The target is a bacterial transcriptional regulator of the ArsR family, and the binder is a nanobody (VHH).

Target sequence: MNQAHAAEVFRALSVPNRMHILMLLKAKGPLPVKTIAETLELTSPAVSQHLKVLRQAGLVQAERQGYFVPYAVDDHALSDCCGMLVHMCAHPGHHGKTSECACKTEAERLFHRRERLLSELHRIETELEAFREQGE

Starting nanobody: QVQLVESGGGLVQAGGSLRLSCAASGITSSIYDMGWYRQAPGKERELVAGIYVFVGDTYYADSVKGRFTISRDNAKNTVYLQMNSLKPEDTAVYYCAAKSYSGGFSQYWGQGTQVTVSS

Predicted structure:
């Protein structure tokens, strides 16, 4: 993910209702506009406008499924966004000092925490696979 | 990698009831929607009813609203279609479908079960 794309993602996340939509879709899986709107007590046009912004930023996917068009979180895109934040927070300054990581919004904190947990899980799984292959 | 097994079809007189069941097995954790479709001879497959499994929202085709009820047993990954006040035009092969999302959208179908409503 380049910095220009990352800036677009953060702009998309700067509105609380768009963060609420992402959190709902992450927790409850793919949902159509009407269900999102009812759950979050928003109008369907407002949700559609938010989803358009999220889709343009690459944070959600949609595919027609007969009667409805469900929207789902793009987990790869979300993981890339969280990885950028972790990298910026952990990047040493020009004097070699590691920056303190401060997630400033609830969504930024959740994305950062999720990325750390996923990275840790991936390392553990890779180590277990390597150990299993050597022990075979 | 979802297998769907329907049951409960058969012959019934108009005004009667049937209950269809669909059990999902395999990799079911990414299933977000399950439902029923039907196909009568010479017609295209059409939606009957569905349920968004995590939120519990149900939806129905207009032709079956008030007569059919979809429900789900969370513990068994099984959905049911209770069909009441059946009409001859409800005669069709009924298919269970499951929709999943894991990095992309996928859809799975059962083999279908025949429902025949006699006059």
């Amino acid at each position: 993910m380049n910095q220009a794309h990352a800036a677009e993602v953060f702009r998309a996340l700067s509105v609380p209702n768009r963060m609420h939509i992402l959190m709902l879709l992450k927790a409850k899986g793919p949902l159509p506009v009407k269900t999102i709107a009812e759950t979050l007590e928003l109008t369907s046009p407002a949700v559609s406008q938010h989803l358009k912004v999220l889709r343009q930023a690459g944070l959600v996917q949609a595919e027609r499924q007969g009667y409805f068009v469900p929207y789902a979180v793009d987990d790869h895109a979300l993981s890339d966004c969280c990885g950028m934040l972790v990298h910026m927070c952990a990047h040493p300054g020009h004097h070699g000092k590691t920056s303190e990581c401060a997630c400033k919004t609830e969504a930024e904190r959740l994305f950062h925490r999720r990325e750390r947990l996923l990275s840790e899980l991936h390392r553990i799984e890779t180590e277990l696979e390597a150990f299993r292959e050597q022990g075979e | 990698q979802v297998q769907l097994v329907e049951s409960g079809g058969g012959l019934v007189q108009a005004g009667g009831s049937l209950r269809l069941s669909c059990a999902a097995s395999g990799i079911t954790s990414s299933i977000y929607d399950m439902g029923w479709y039907r196909q009568a001879p010479g017609k295209e497959r059409e939606l009957v009813a569905g349920i968004y499994v995590f939120v519990g929202d149900t939806y129905y085709a207009d032709s079956v609203k008030g007569r059919f009820t979809i429900s789900r047993d969370n513990a068994k990954n099984t959905v049911y279609l209770q069909m009441n006040s059946l009409k001859p035009e409800d005669t069709a092969v009924y298919y269970c479908a499951a929709k999943s999302y894991s990095g992309g959208f996928s859809q799975y179908w059962g083999q279908g079960t025949q429902v025949t409503v006699s006059s």

The site centers on target loops bearing Pro30, Leu31, Pro32, Tyr67, Phe68 and Pro70, flanked by helix residues such as Thr35 and strand residues such as Gln61 and Ala72. Numbering is sequential along each chain, with no antibody scheme. Every structure and outcome here is computed, not measured. Each candidate mutates the running best, initially the starting nanobody.

## Candidate 1: Phe105 to Ile

Problem: Phe105, in the nanobody's CDR3 loop, rests against target Pro30, Gln61, Ala62, Glu63, Pro70 and Ala72. Can Ile do the same?

Solution: The calculation strongly disfavors it and finds no reliable pose. Hydrophobicity alone seems insufficient here.

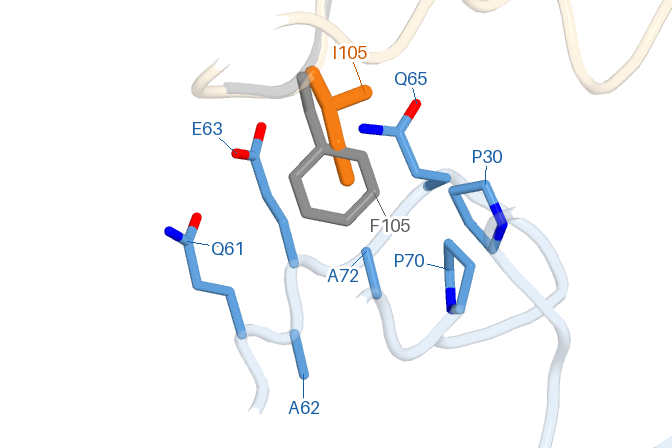
Phe105 (gray) to Ile (orange), with target residues including Pro30 and Pro70 in blue. Only one of the repeated predictions is pictured each time, with dashes for its possible hydrogen bonds; the discussion ignores those that don't recur across predictions.

## Candidate 2: Lys99 to Leu

Problem: CDR3's Lys99 touches target Gln65 and hydrogen-bonds to its backbone. What happens with Leu?

Solution: Binding is predicted to weaken. Leu touches target Gln65 and Phe68, but the backbone bond disappears, as does one between binder Asp57 and target Thr35. The added packing may not repay those losses.

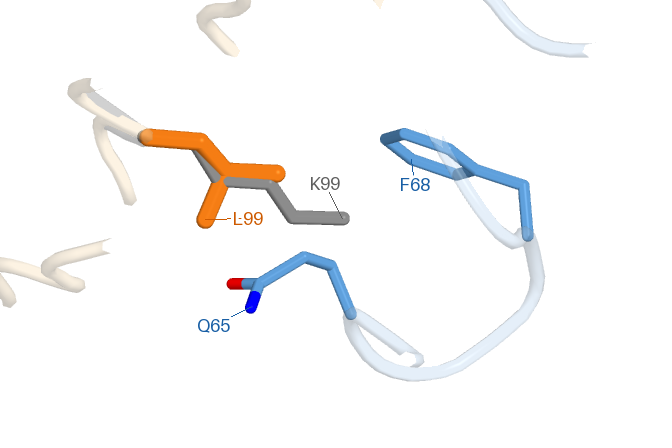
Lys99 to Leu, beside target Gln65 and Phe68.

## Candidate 3: Phe105 to Asn

Problem: The target patch under Phe105 includes polar Gln61 and Glu63. Does Asn suit it?

Solution: By the model, binding is far less likely, and no convincing complex forms. A small amide probably covers too little of the patch.

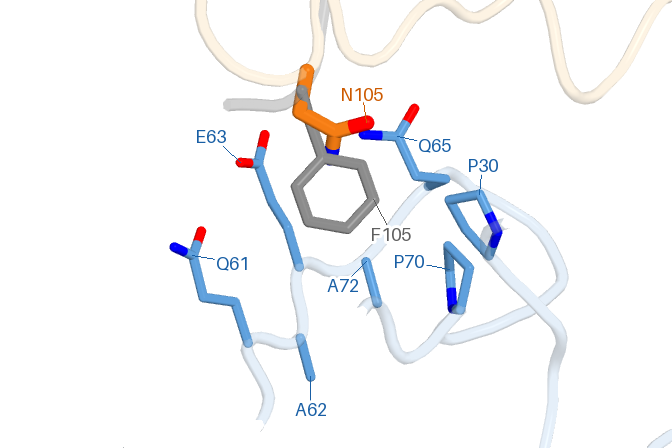
Phe105 to Asn, near target Gln61 and Glu63.

## Candidate 4: Tyr52 to Phe

Problem: Tyr52, in CDR2, leans on target Pro32. What does Phe, which lacks its hydroxyl, change?

Solution: This mutation is favored by the calculation and enters the running best. Phe52 contacts target Leu31, Pro32 and Phe68, while binder Asp33 and Lys99 also reach that Phe68. Without the hydroxyl, the ring may settle more easily among nonpolar neighbors.

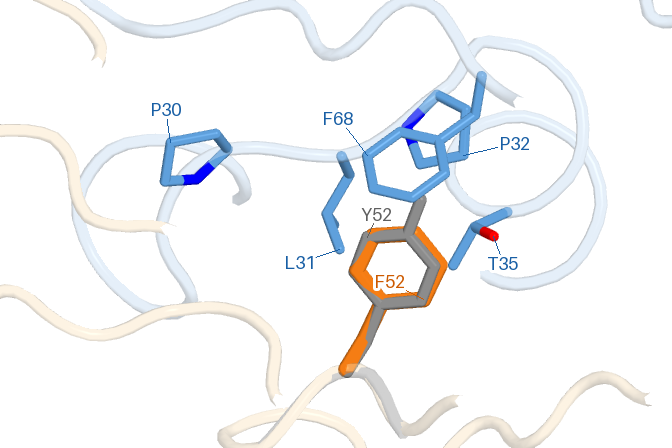
Tyr52 to Phe, among target Leu31, Pro32 and Phe68.

## Candidate 5: Phe105 to Asp

Problem: Phe105 now touches target Pro30, Ala62, Glu63, Gln65, Pro70 and Ala72. How does Asp fare?

Solution: Predicted binding falls sharply, with no dependable pose. Asp removes the ring and may also repel target Glu63.

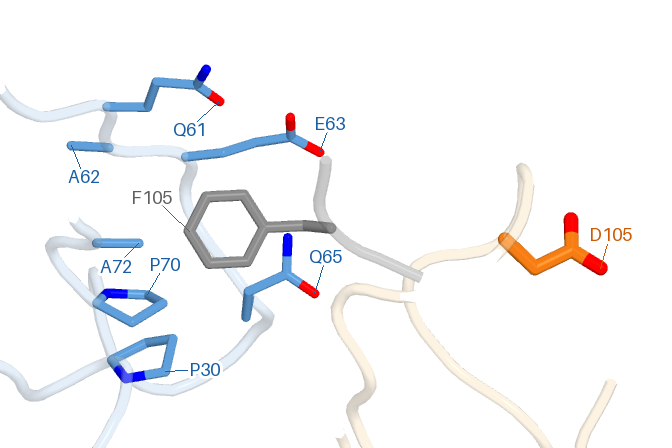
Phe105 to Asp, near target Glu63 and Pro70.

## Candidate 6: Phe105 to Tyr

Problem: Tyr keeps the ring that Phe105 lays against target Pro30 and Pro70. Is its hydroxyl welcome?

Solution: The model finds binding much less likely and cannot place the nanobody confidently. Perhaps the hydroxyl lacks room or a hydrogen-bond partner.

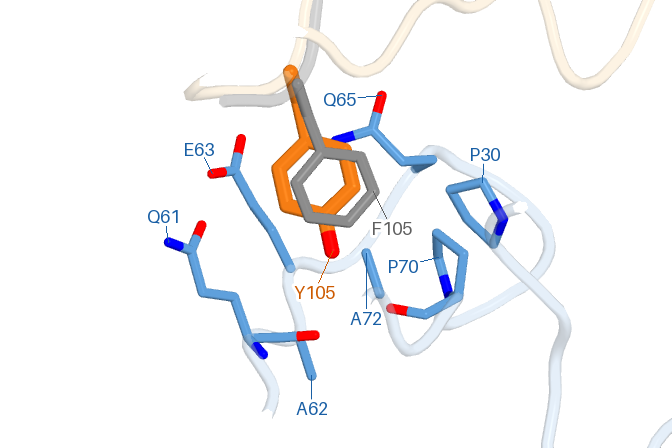
Phe105 to Tyr, near target Pro30, Ala62 and Pro70.

## Candidate 7: Phe105 to Met

Problem: Can flexible Met take over Phe105's contacts with the target's prolines and alanines?

Solution: Met is heavily disfavored by the calculation, leaving the pose uncertain. The patch may need a flat, rigid partner.

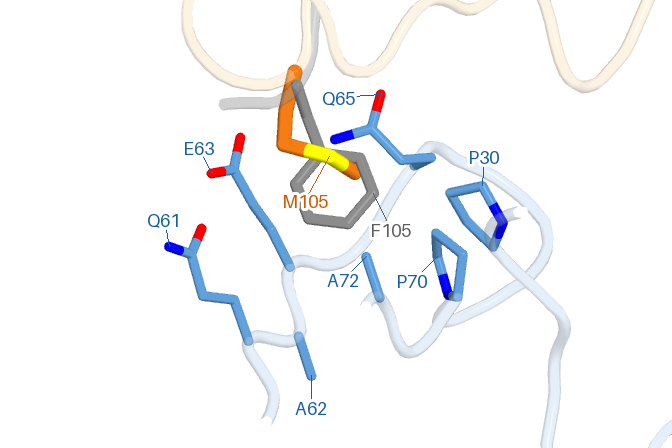
Phe105 to Met, near target Pro30, Pro70 and Ala72.

## Candidate 8: Phe105 to Arg

Problem: Phe105 touches the target's acidic Glu63. Would positively charged Arg help?

Solution: Arg is predicted to weaken binding greatly, and no trustworthy arrangement emerges. Any charge attraction apparently cannot replace the ring's packing.

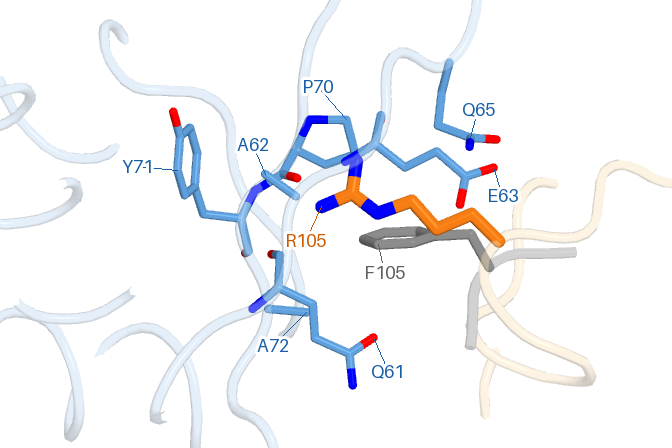
Phe105 to Arg, near target Gln61, Glu63 and Gln65.

## Candidate 9: Phe52 to Ile

Problem: Phe52 meets target Leu31, Pro32 and Phe68. Does Ile fit this nonpolar cluster?

Solution: The calculation disfavors it by a wide margin. Ile retains only target Pro32, and binder Asp33, Val55 and Lys99 each lose a contact. The shorter side chain probably cannot span the cluster.

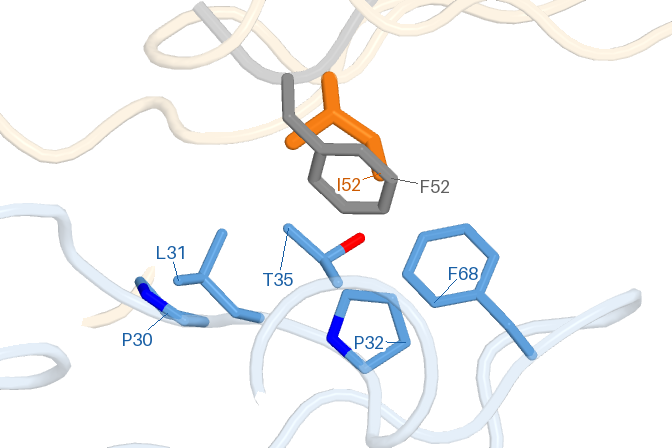
Phe52 to Ile, with target Leu31, Pro32 and Phe68.

## Candidate 10: Phe105 to Glu

Problem: Phe105's target neighbors include Gln65, a possible hydrogen-bond donor. What does Glu offer?

Solution: Modelled binding becomes far less likely, without a credible pose. Burying an acid near target Glu63 is plausibly costly, on top of losing the ring.

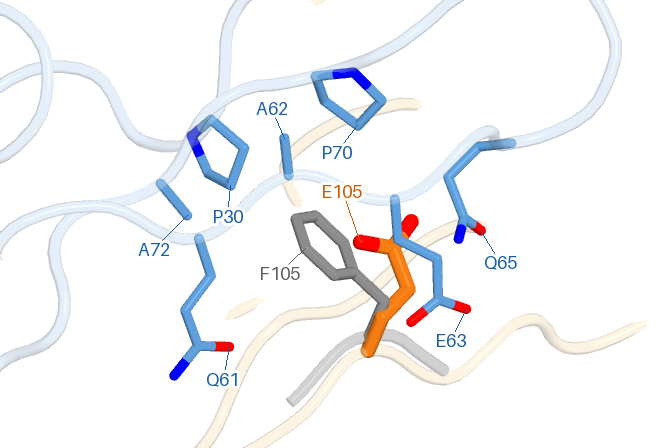
Phe105 to Glu, near target Glu63 and Gln65.

## Candidate 11: Asp33 to Ile, Phe105 to Met

Problem: CDR1's Asp33 touches target Phe68, while Phe105 covers the patch around target Pro70. How do Ile33 and Met105 work together?

Solution: The pair is strongly disfavored by the calculation and yields no reliable complex. Met105 did likewise alone, so Ile33's effect remains unknown.

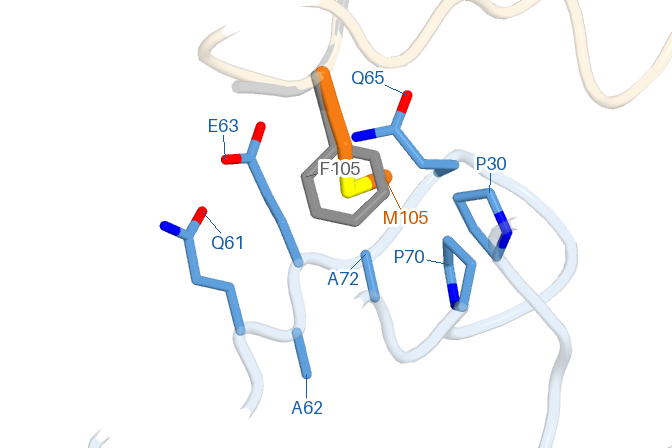
Phe105 to Met, one of the paired mutations, near target Pro30 and Pro70.

## Candidate 12: Asp57 to Leu

Problem: CDR2's Asp57 hydrogen-bonds to target Thr35 but sits near the like charge of target Glu38. Is neutral Leu preferable?

Solution: Much weaker binding is predicted, and the pose is unresolved. Leu removes both the repulsion and the bond, and its shape may fit poorly beside the helix.

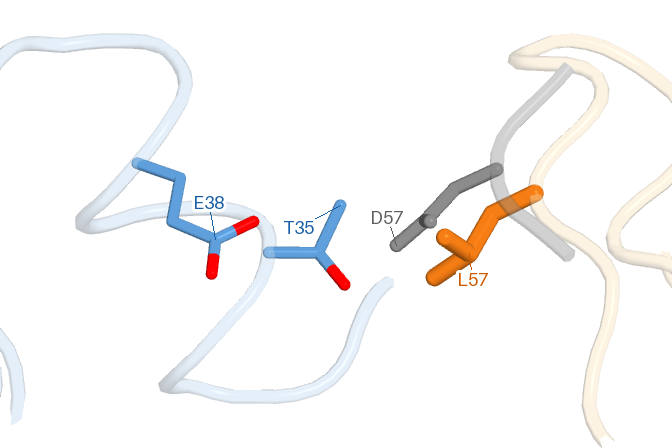
Asp57 to Leu, beside target Thr35 and Glu38.

## Candidate 13: Asp33 to Asn

Problem: Asp33 lies against target Phe68. What follows from swapping it for similarly sized Asn?

Solution: This candidate is more likely to bind, by the model, and becomes the running best. Asn touches the same residue, so contacts do not explain the gain. A neutral amide may be easier to shelter against an aromatic ring.

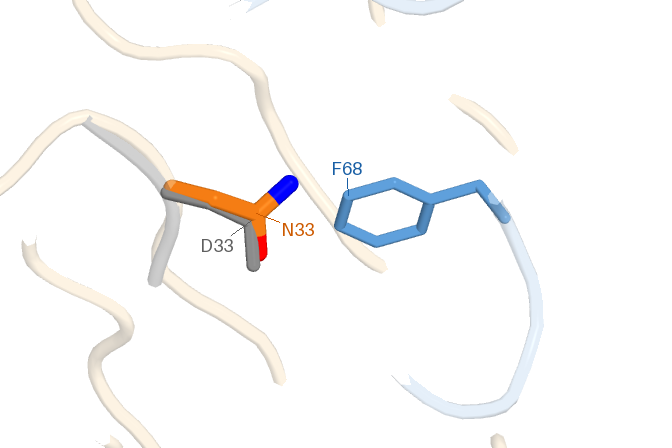
Asp33 to Asn, beside target Phe68.

## Candidate 14: Ser29 to Gly, Lys99 to Tyr

Problem: CDR1's Ser29 has no consistent target contact, while Lys99 now touches target Gln65 and Phe68. What do Gly29 and Tyr99 bring?

Solution: Together they are predicted to strengthen binding, and both join the running best. Gly29 makes no steady contact either, Tyr99 keeps both partners, and binder Tyr59 leaves target Phe68. The new ring may pack better, but neither mutation can be credited separately.

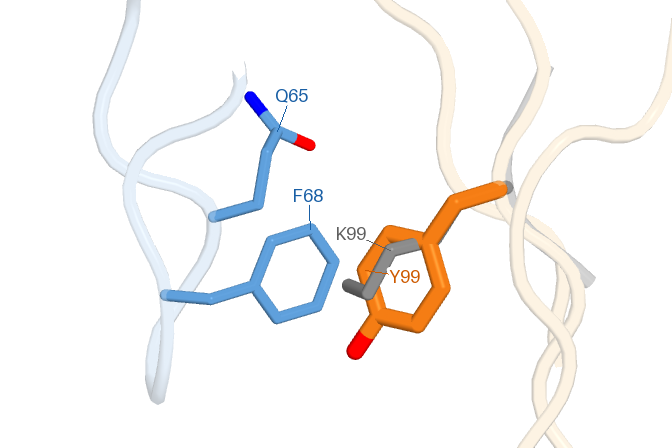
Lys99 to Tyr, beside target Gln65 and Phe68.

## Candidate 15: Asp57 to Val

Problem: Asp57 touches and hydrogen-bonds to target Thr35, still close to target Glu38. How does Val compare?

Solution: Predicted binding is essentially unchanged, so the running best keeps Asp. Val touches target Thr35 without the bond, a loss that relief from repulsion may offset. Being smaller than Leu, it may fit more easily, though Leu was tried in an earlier design.

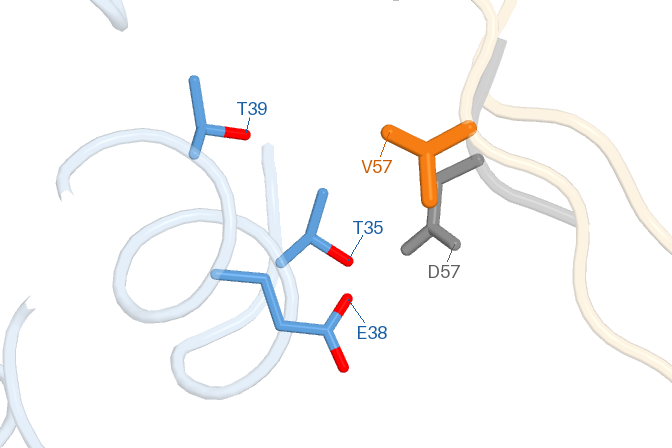
Asp57 to Val, beside target Thr35, Glu38 and Thr39.

## Candidate 16: Tyr32 to Leu

Problem: CDR1's Tyr32 nestles against target Pro30, Phe68 and Pro70. Can Leu fill that space?

Solution: The model makes binding far less likely and settles on no firm pose. Bridging these three rings probably takes a broad aromatic face.

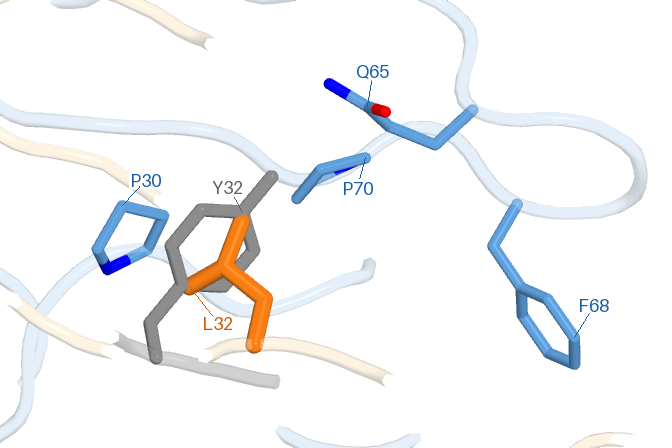
Tyr32 to Leu, among target Pro30, Phe68 and Pro70.

## Candidate 17: Tyr32 to Arg

Problem: Could Arg, with its flat tip, replace Tyr32 against target Pro30, Phe68 and Pro70?

Solution: Expected binding drops steeply, with the nanobody's placement in doubt. A flexible, charged side chain seems poorly matched to this nonpolar surface.

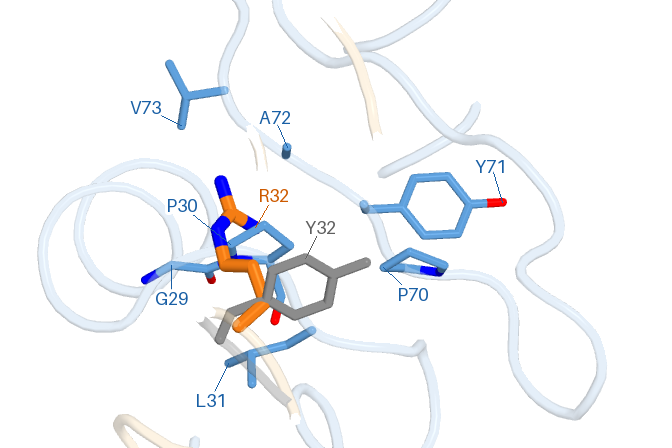
Tyr32 to Arg, near target Pro30, Leu31 and Pro70.

## Candidate 18: Phe52 to Asp

Problem: Phe52 still contacts target Leu31, Pro32 and Phe68. What does Asp do there?

Solution: Asp is sharply disfavored by the calculation. It only grazes target Pro32, and the nanobody shifts, gaining some contacts but losing others, including binder Leu47's backbone hydrogen bond to target Tyr67. The ring at 52 likely helps hold the pose.

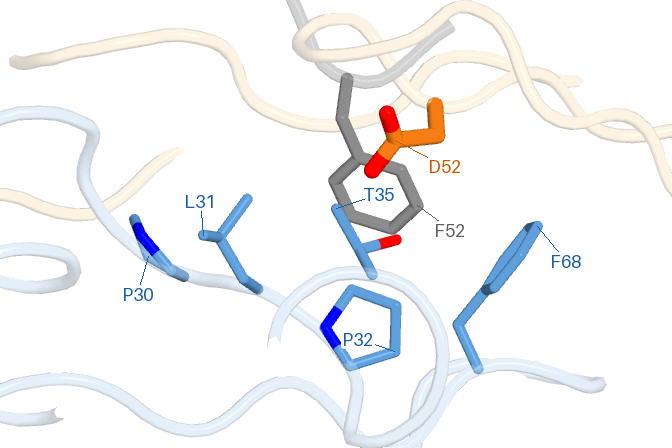
Phe52 to Asp, with target Leu31, Pro32 and Phe68.

## What this target wants

Candidate 14 is the overall best, strongly favored over the start by the calculation. It carries Ser29 to Gly, Asp33 to Asn, Tyr52 to Phe and Lys99 to Tyr.

Final nanobody: QVQLVESGGGLVQAGGSLRLSCAASGITGSIYNMGWYRQAPGKERELVAGIFVFVGDTYYADSVKGRFTISRDNAKNTVYLQMNSLKPEDTAVYYCAAYSYSGGFSQYWGQGTQVTVSS

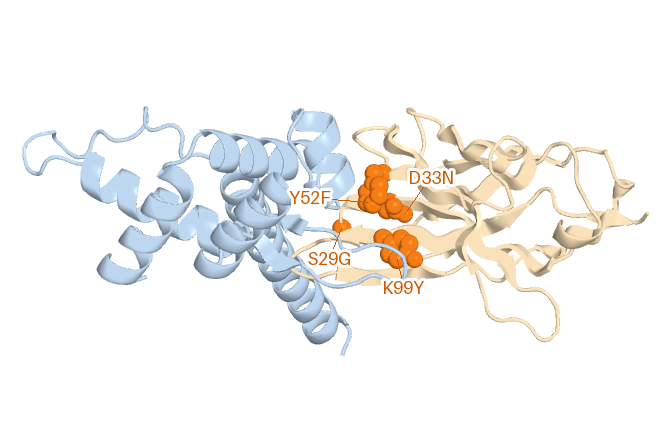
The final complex, with the target pale blue, the nanobody pale orange and side chains that differ from the start as orange spheres.

The predictions favor aromatic rings against the target's proline-rich loops: binder Tyr32, Phe52 and especially Phe105, where even Tyr is disfavored. Beside target Phe68, they prefer neutral Asn to Asp at binder position 33, and Tyr at 99, although that was tested only with Gly29. At binder position 57, Asp and Val serve about equally.

Other modelled contacts were never varied. Binder Tyr101 hydrogen-bonds to target Gln61 and the target's Val73 backbone, framework Tyr37 and Leu47 hold target Tyr67, and binder Phe54 and Val55 meet target Lys28.

The predictions argue against Leu at binder positions 57 and 99, against a hydroxyl on the rings at 52 and 105, and above all against trading the rings at 32, 52 or 105 for aliphatic or charged side chains.